Side-chain swaps in a minibinder against an SRPBCC domain protein

The target was the ligand-binding SRPBCC domain-containing protein from Salibacterium salarium.

Target sequence: MFQGHFTYQTIVKADKNDVWDFFENPRNLEELTTFPKVIVLSSDKTDIREVVKLRVYAGMITFSWEAVVTESKKPHYFVDKGERLPFPLIDWKHQHSFTQWGSMTGITDSVYFKSYVPAWIVKAALQQMFKARKQAVKKLFNYSNV

Starting binder sequence: DKEELARRMFEAQVEFFEIFLQMALYNKDEDDEEDEKDLEEFEEPFQKSADELVEAIRELLRER

Predicted starting complex, target first:
């Protein structure tokens, strides 16, 4: 059994409260990601103790993901934990943090996981996923503001 | 069953690498000049990760 910690940061030209409102709604995550494709099967809001159910399409591979928000301190951070994870993931804790830097907001994603596969391959996939998310988020906030 | 778990671990390693490659190729078409890497740069880290998995499986099967 392996474990890892992954961190990724995105900086956008937007107010922290606007960024929080975007990420608070899981439907916006669905709209952000074009690969892997994420479809939200549950409610439109991430409330504490509510289970968010997702279907994920990664090419020919499809799987389900269920998470619950266990901590929320608007507009500073929220934490979700895996309730039902696809093999080989065993544990998943994802903290979303938002920090105001003048007219910009830093979005920090901190992921703790355990898996049956080595941490590097999981981190490599996460790196690519968050890189794609960074590009989409920057286009959304930076383009829309001009 | 430890033998079944070992088989699933091998399969998952391959699947994660395939997903990583598909995402890396998808991201390579972006106009972002940040942190572009050739896919060949991942051969050595992937082999190291695969070696770690092999060692974990050997330990799993030894603990019968």
């Amino acid at each position: 059994m392996f474990q890892g910690h992954f961190t990724y940061q995105t900086i956008v030209k937007a107010d922290k409260n606007d960024v929080w409102d975007f990420f608070e709604n899981p439907r916006n995550l669905e709209e952000l990601t074009t690969f892997p494709k994420v479809i939200v099967l549950s409610s439109d809001k991430t409330d504490i103790r509510e289970v968010v159910k997702l279907r994920v399409y990664a090419g020919m591979i499809t799987f389900s993901w269920e998470a619950v928000v266990t901590e929320s301190k608007k507009p500073h951070y929220f934490v979700d934990k895996g309730e039902r994870l696809p093999f080989p993931l065993i544990d998943w804790k994802h903290q979303h943090s938002f920090t105001q830097w003048g007219s910009m907001t830093g979005i920090t994603d901190s992921v703790y996981f355990k898996s049956y596969v080595p941490a590097w391959i999981v981190k490599a996939a996460l790196q690519q996923m968050f890189k794609a998310r960074k590009q989409a988020v920057k286009k959304l906030f930076n383009y829309s503001n001009v | 069953d430890k033998e079944e778990l070992a088989r699933r671990m091998f399969e998952a390693q391959v699947e994660f690498f395939e997903i990583f490659l598909q995402m890396a190729l998808y991201n390579k078409d972006e106009d972002d000049e940040e942190d572009e890497k050739d896919l060949e740069e991942f051969e050595e880290p992937f082999q190291k990760s695969a070696d770690e998995l092999v060692e974990a499986i050997r330990e799993l099967l030894r603990e019968r």

All structures and binding outcomes described here were computational predictions, not assay results.

The first step swapped the binder's Ala12 to Lys and Phe16 to Tyr, and predicted binding fell sharply. In the starting design these first-helix residues lay against nonpolar target side chains, Ala12 against Phe87 and Pro88, and Phe16 against Pro88, Ile121, Val122 and Ala125. The variant could not be placed reliably. Burying either a charge or a hydroxyl there may have been costly, and the starting design remained the running best.

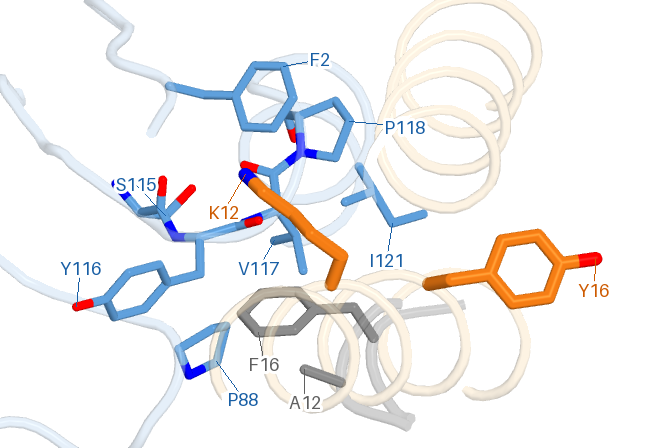
Ala12 to Lys and Phe16 to Tyr, overlaid on the earlier pose near target Pro88 and Ile121, with old side chains gray, new ones orange and target residues blue. The close-ups each come from a single predicted structure, whose polar contacts are dashed; the text goes by what most predictions agree on, which may be fewer bonds.

Swapping Ile19 to Phe and Ala24 to Thr made predicted binding stronger. Ile19 had touched the target's Ala58 and Ile61; the phenyl ring gave up Ile61 but reached Phe35, Pro36, Ala125 and Met129. Thr24 only grazed target Gln128, and the binder's Glu30 lost its salt bridge to Lys139. Fuller hydrophobic packing was the likeliest explanation, although neither swap was isolated. Both were carried forward.

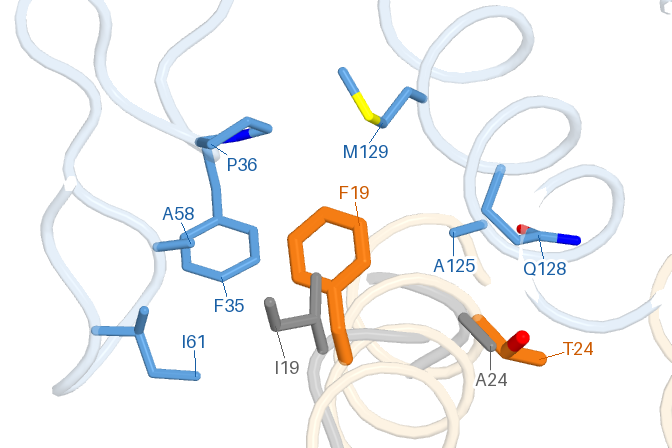
Ile19 to Phe and Ala24 to Thr, with target Phe35, Pro36, Ala58, Gln128 and Met129.

With Phe16 to Tyr and Phe46 to Met, the binder was predicted to rank far below the running best, and no dependable pose emerged. Phe46, on the second helix, had rested against target Trp120 and Ile121, where a flexible methionine might replace a flat ring poorly. Tyr16 had now appeared in two rejected pairs, which cast suspicion on its hydroxyl without proving it responsible.

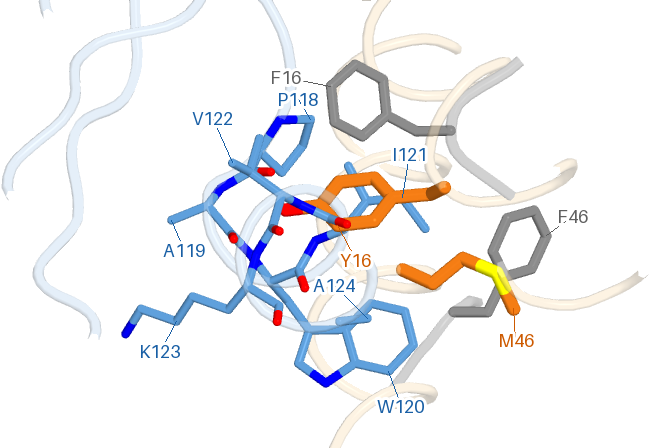
Phe16 to Tyr and Phe46 to Met, overlaid on the earlier pose near target Trp120, Ile121 and Val122.

The next swap was Leu25 to Ile, and predicted binding held about level. Neither side chain at this first-helix position made steady contact with the target, so an exchange of similar hydrophobic residues presumably mattered little. Leucine was retained.

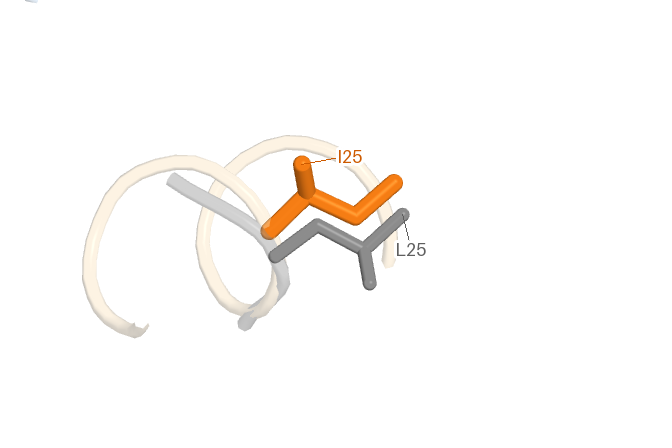
Leu25 to Ile, with no target residue close enough to be drawn.

After Met23 to Gln and Ser49 to Lys, predicted binding was greatly reduced. Met23 had nestled against target Phe35, Pro36 and Gln128, while Ser49 skimmed Pro118, Trp120 and Ile121. Both swaps brought strongly polar groups to largely nonpolar surfaces, which may explain why the complex could not be modelled with confidence. The pair was discarded.

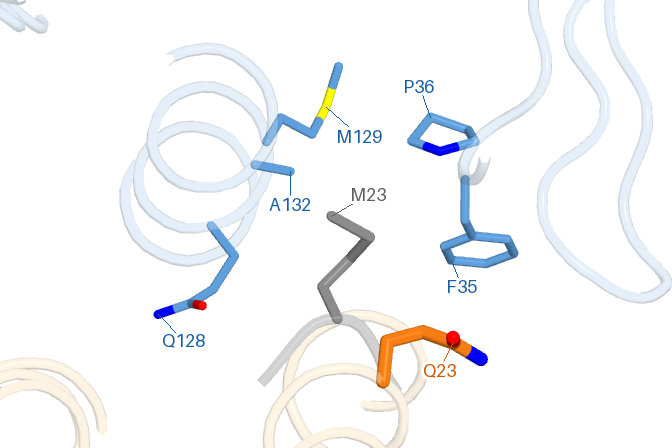
Met23 to Gln, overlaid on the earlier pose beside target Phe35, Pro36 and Gln128.

Changing Tyr26 to Phe and Phe42 to Glu made predicted binding much weaker, with no reliable pose. Tyr26 had hydrogen-bonded to target Thr34 and leaned on Phe35, and Phe42 had met target Trp120. The step removed a hydroxyl at one site and replaced an aromatic partner with a charge at the other. Their effects could not be separated, and neither was kept.

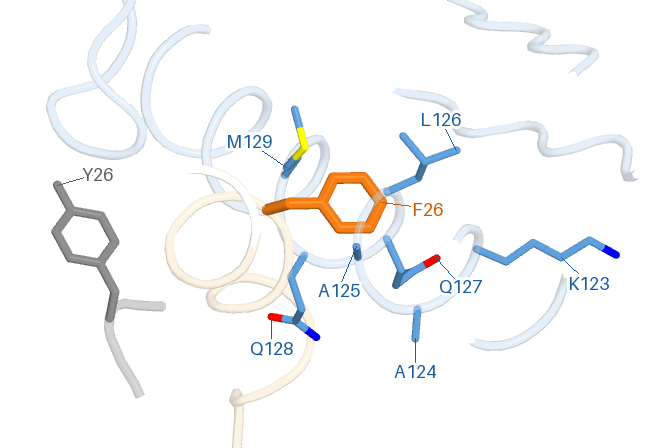
Tyr26 to Phe, overlaid on the earlier pose, with target residues Lys123 through Met129.

With Thr24 to Val and Leu53 to Phe, the binder again fell far below the running best in the predictions. Thr24 had scarcely met target Gln128, whereas Leu53, on the second helix, had fitted against target Val117 and Pro118. The variant's position was uncertain, but a rigid ring may have fitted poorly in the leucine's place. Both swaps were dropped.

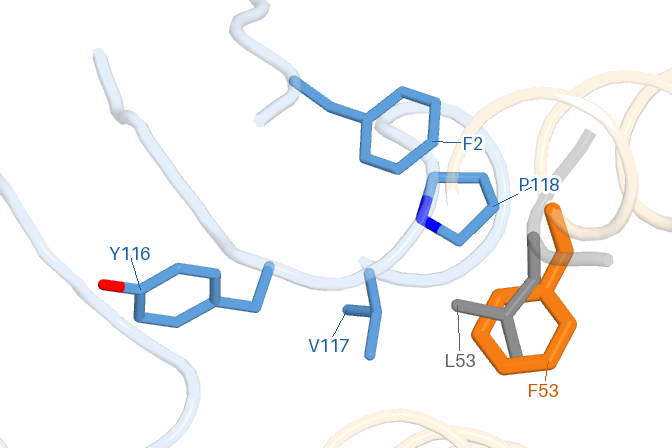
Leu53 to Phe, with target Phe2, Tyr116, Val117 and Pro118.

Ser49 to Lys was then tried alone, and predicted binding worsened greatly, again without a trustworthy pose. The serine had only brushed target Pro118, Trp120 and Ile121, but light contact evidently did not make the position freely changeable. A long, charged side chain probably suited this nonpolar ridge poorly, and serine stayed.

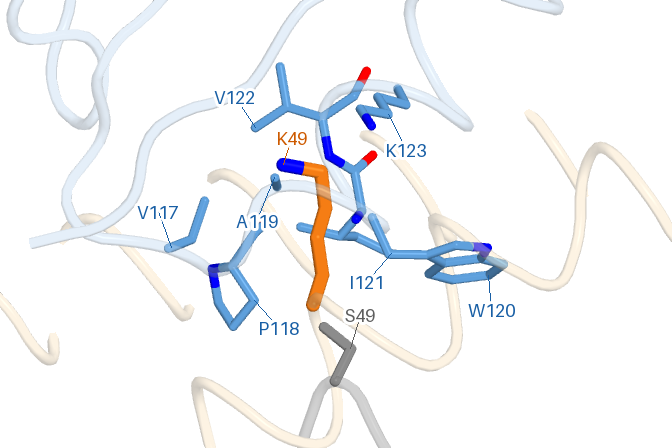
Ser49 to Lys, overlaid on the earlier pose near target Pro118, Trp120 and Ile121.

Predicted binding after Pro45 to Glu was also greatly reduced. The proline ring had lain against target Trp120, and the variant found no convincing placement. Glutamate may have been a poorer partner for the indole, or losing proline may have altered the shape of the second helix. The running best was unchanged.

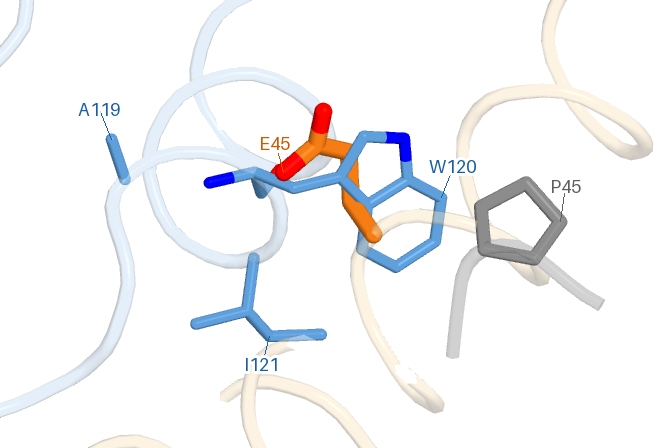
Pro45 to Glu, overlaid on the earlier pose beside target Ala119, Trp120 and Ile121.

Swapping Tyr26 to Gln and Asp35 to Ala made predicted binding stronger. Gln26 lost the hydrogen bond to target Thr34 and only skimmed Phe35 and Ala132, while the binder's Ala35 gave up a salt bridge to target Lys131. Elsewhere, binder Thr24 gained a hydrogen bond to Gln128, Glu30 recovered its bridge to Lys139, and Glu34 met Lys131, although Phe17, Met23 and Phe46 each lost some packing. A resettling of the polar contacts may have outweighed the losses. The pair joined the running best.

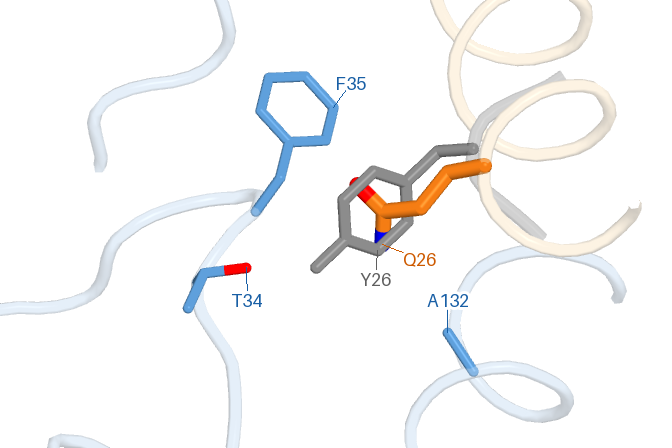
Tyr26 to Gln, with target Thr34, Phe35 and Ala132.

With Val14 to Tyr, the binder was predicted to rank above the running best, and the swap was adopted. Neither residue touched the target steadily. Binder Phe16 gained contact with Val117 and Gln26 hydrogen-bonded to the backbone of target Phe35, while Ser49 and Glu52 lost contact with target Pro118 and Phe2, respectively. Any benefit was presumably indirect, and the contacts did not clearly explain it.

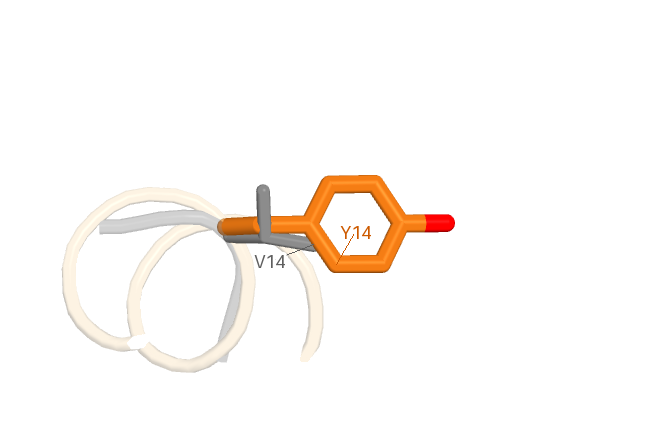
Val14 to Tyr, with no target residue near enough to be shown.

The following step combined Met9 to Tyr with Asp38 to Tyr, and predicted binding worsened greatly. Met9 had lain against target Tyr116, and Asp38 had formed a hydrogen bond to target Gln128 and a salt bridge to Lys131. No dependable pose remained. Tyrosine could not reproduce that charge pairing, though added bulk at position 9 may also have mattered. Neither swap was retained.

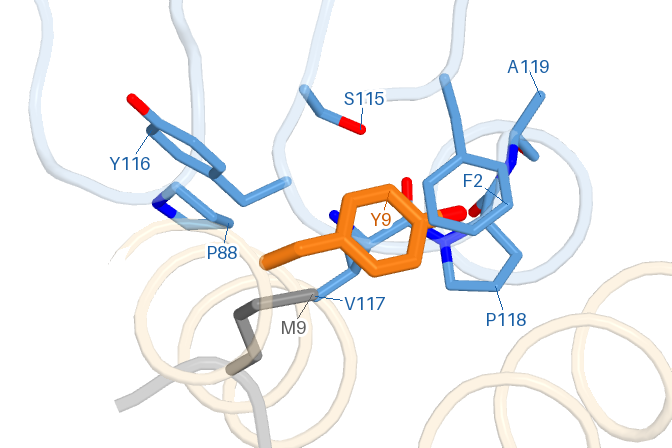
Met9 to Tyr, overlaid on the earlier pose near target Tyr116, Val117 and Pro118.

After Ala12 to Leu, predicted binding dropped steeply and the binder could not be positioned confidently. Leucine was nonpolar, like the target's Phe87 and Pro88 that the alanine had touched, so size was the more likely problem. The earlier result with lysine was also consistent with a tight space. Alanine was kept.

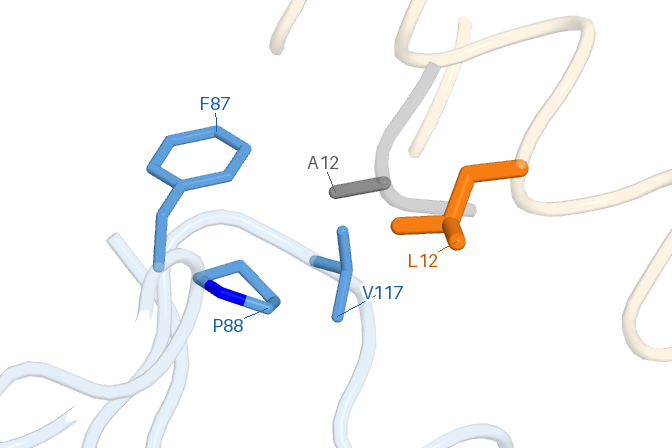
Ala12 to Leu, with target Phe87, Pro88 and Val117.

Asn27 to Asp together with Leu53 to His made predicted binding much weaker and left no credible pose. Asn27 had hydrogen-bonded to both the backbone and the side chain of target Gln128, and aspartate lacked its donor group. Histidine put a polar ring where leucine had met target Val117 and Pro118. Either could have been responsible, and both were set aside.

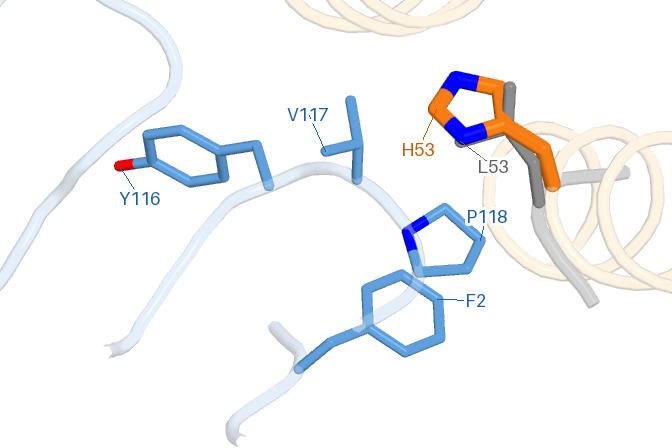
Leu53 to His, with target Phe2, Tyr116, Val117 and Pro118.

With Leu53 to Phe alone, the binder was predicted to rank far below the running best. The ring still touched target Pro118 but not Val117, and binder Phe46 lost contact with Ile121. Every variant with a ring at position 53 had fared badly, suggesting that leucine's shape mattered as well as its hydrophobicity. Leucine stayed.

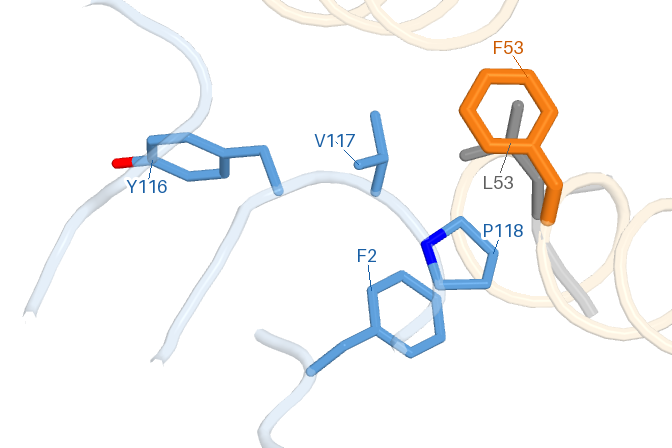
Leu53 to Phe as a single swap, beside target Val117 and Pro118.

The next pair was Phe19 to Ile and Ser49 to Lys, and predicted binding worsened greatly. Ile19 returned to target Ala58 and Ile61, abandoning Phe35, Pro36, Ala125 and Met129. Lys49 was accommodated against target Trp120 this time, but binder Pro45 lost that contact amid other shifts. Because Lys49 had already been harmful alone in the predictions, the decline could not be assigned to position 19. Both swaps were rejected.

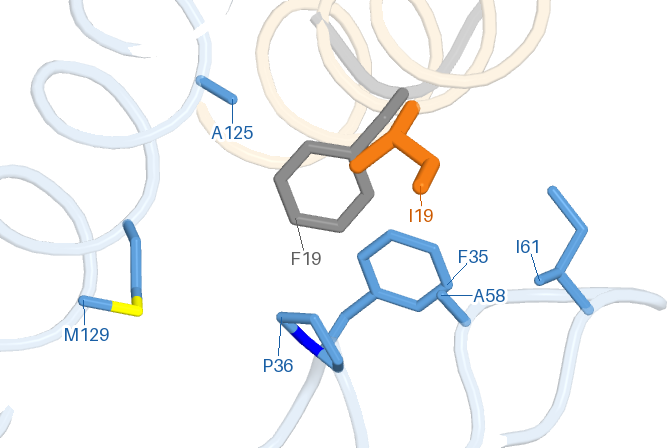
Phe19 to Ile, with target Phe35, Pro36, Ala58, Ile61, Ala125 and Met129.

Predicted binding after Gln13 to Tyr was improved. The glutamine had touched only target Ile121, whereas the tyrosine spread across Val117, Pro118 and Ile121. Binder Phe46 regained Trp120, although Phe16 lost Val117, Phe42 lost Ile121, and Gln26 lost its backbone hydrogen bond. An aromatic face probably covered this nonpolar patch better than an amide, and the swap was carried forward.

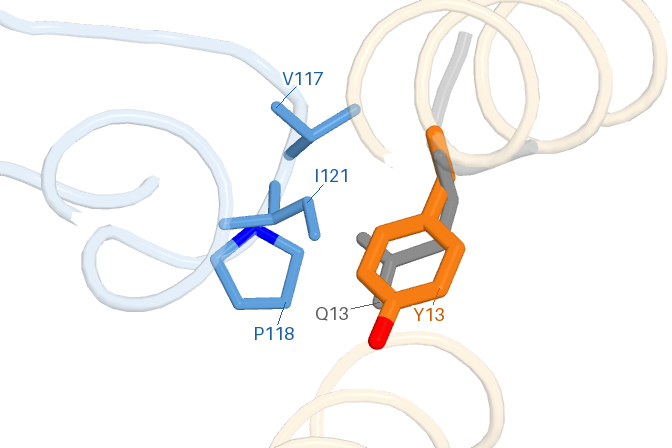
Gln13 to Tyr, with target Val117, Pro118 and Ile121.

Swapping Glu30 to Tyr and Pro45 to Glu made predicted binding weaker. Tyr30 hydrogen-bonded to target Gln128 and Lys131, but the glutamate's salt bridge to Lys139 disappeared, as did the hydrogen bonds from binder Asn27 to Gln128. Glu45 still touched target Trp120. The new bonds may have displaced better ones, although Glu45 had also fared poorly alone. The pair was not kept.

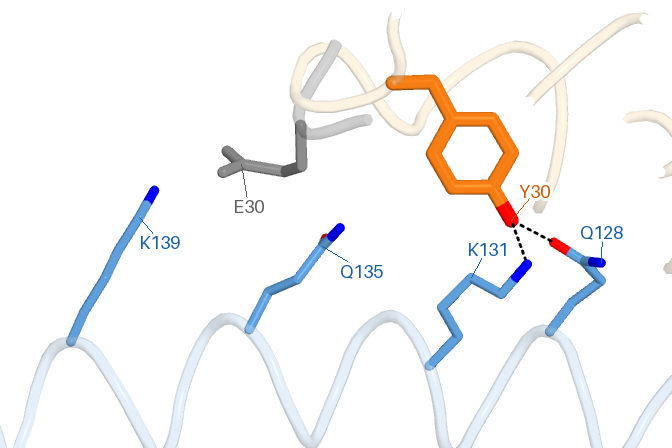
Glu30 to Tyr, with target Gln128, Lys131, Gln135 and Lys139.

The best design overall therefore carried Gln13 to Tyr, Val14 to Tyr, Ile19 to Phe, Ala24 to Thr, Tyr26 to Gln and Asp35 to Ala. It was predicted to bind far better than the starting design, with a confidently modelled interface.

Final binder sequence: DKEELARRMFEAYYEFFEFFLQMTLQNKDEDDEEAEKDLEEFEEPFQKSADELVEAIRELLRER

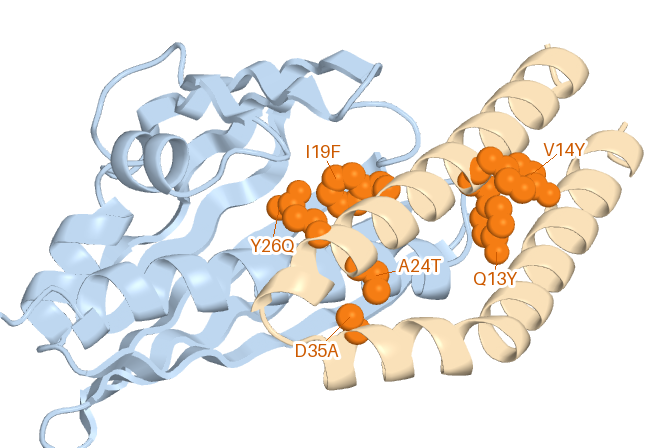
The final complex, with the target pale blue, the binder pale orange and the side chains that differ from the start as orange spheres.

For this target, the predictions favored a first helix with well-fitted hydrophobic side chains: a small alanine at binder position 12 against Phe87 and Pro88, tyrosine at 13 over Val117, Pro118 and Ile121, and phenylalanine at 16 against Pro88, Ile121, Val122 and Ala125. Phe19 and Met23 of the binder both met target Phe35, though swaps at these positions and at 16 were only tested in pairs. On the second helix, the favored residues were Pro45, Phe46 and a small Ser49 around target Trp120, with leucine at 53 beside Pro118.

At the polar end, the preferred design offered hydrogen bonds from Thr24, Asn27 and Asp38 to target Gln128, and acidic side chains at 34 and 38 for Lys131 and at 30 for Lys139. Tyr14 was favored despite making no steady contact. The clearest things to avoid, on these predictions, were bulk at position 12, a ring at 53, glutamate at 45 and lysine at 49.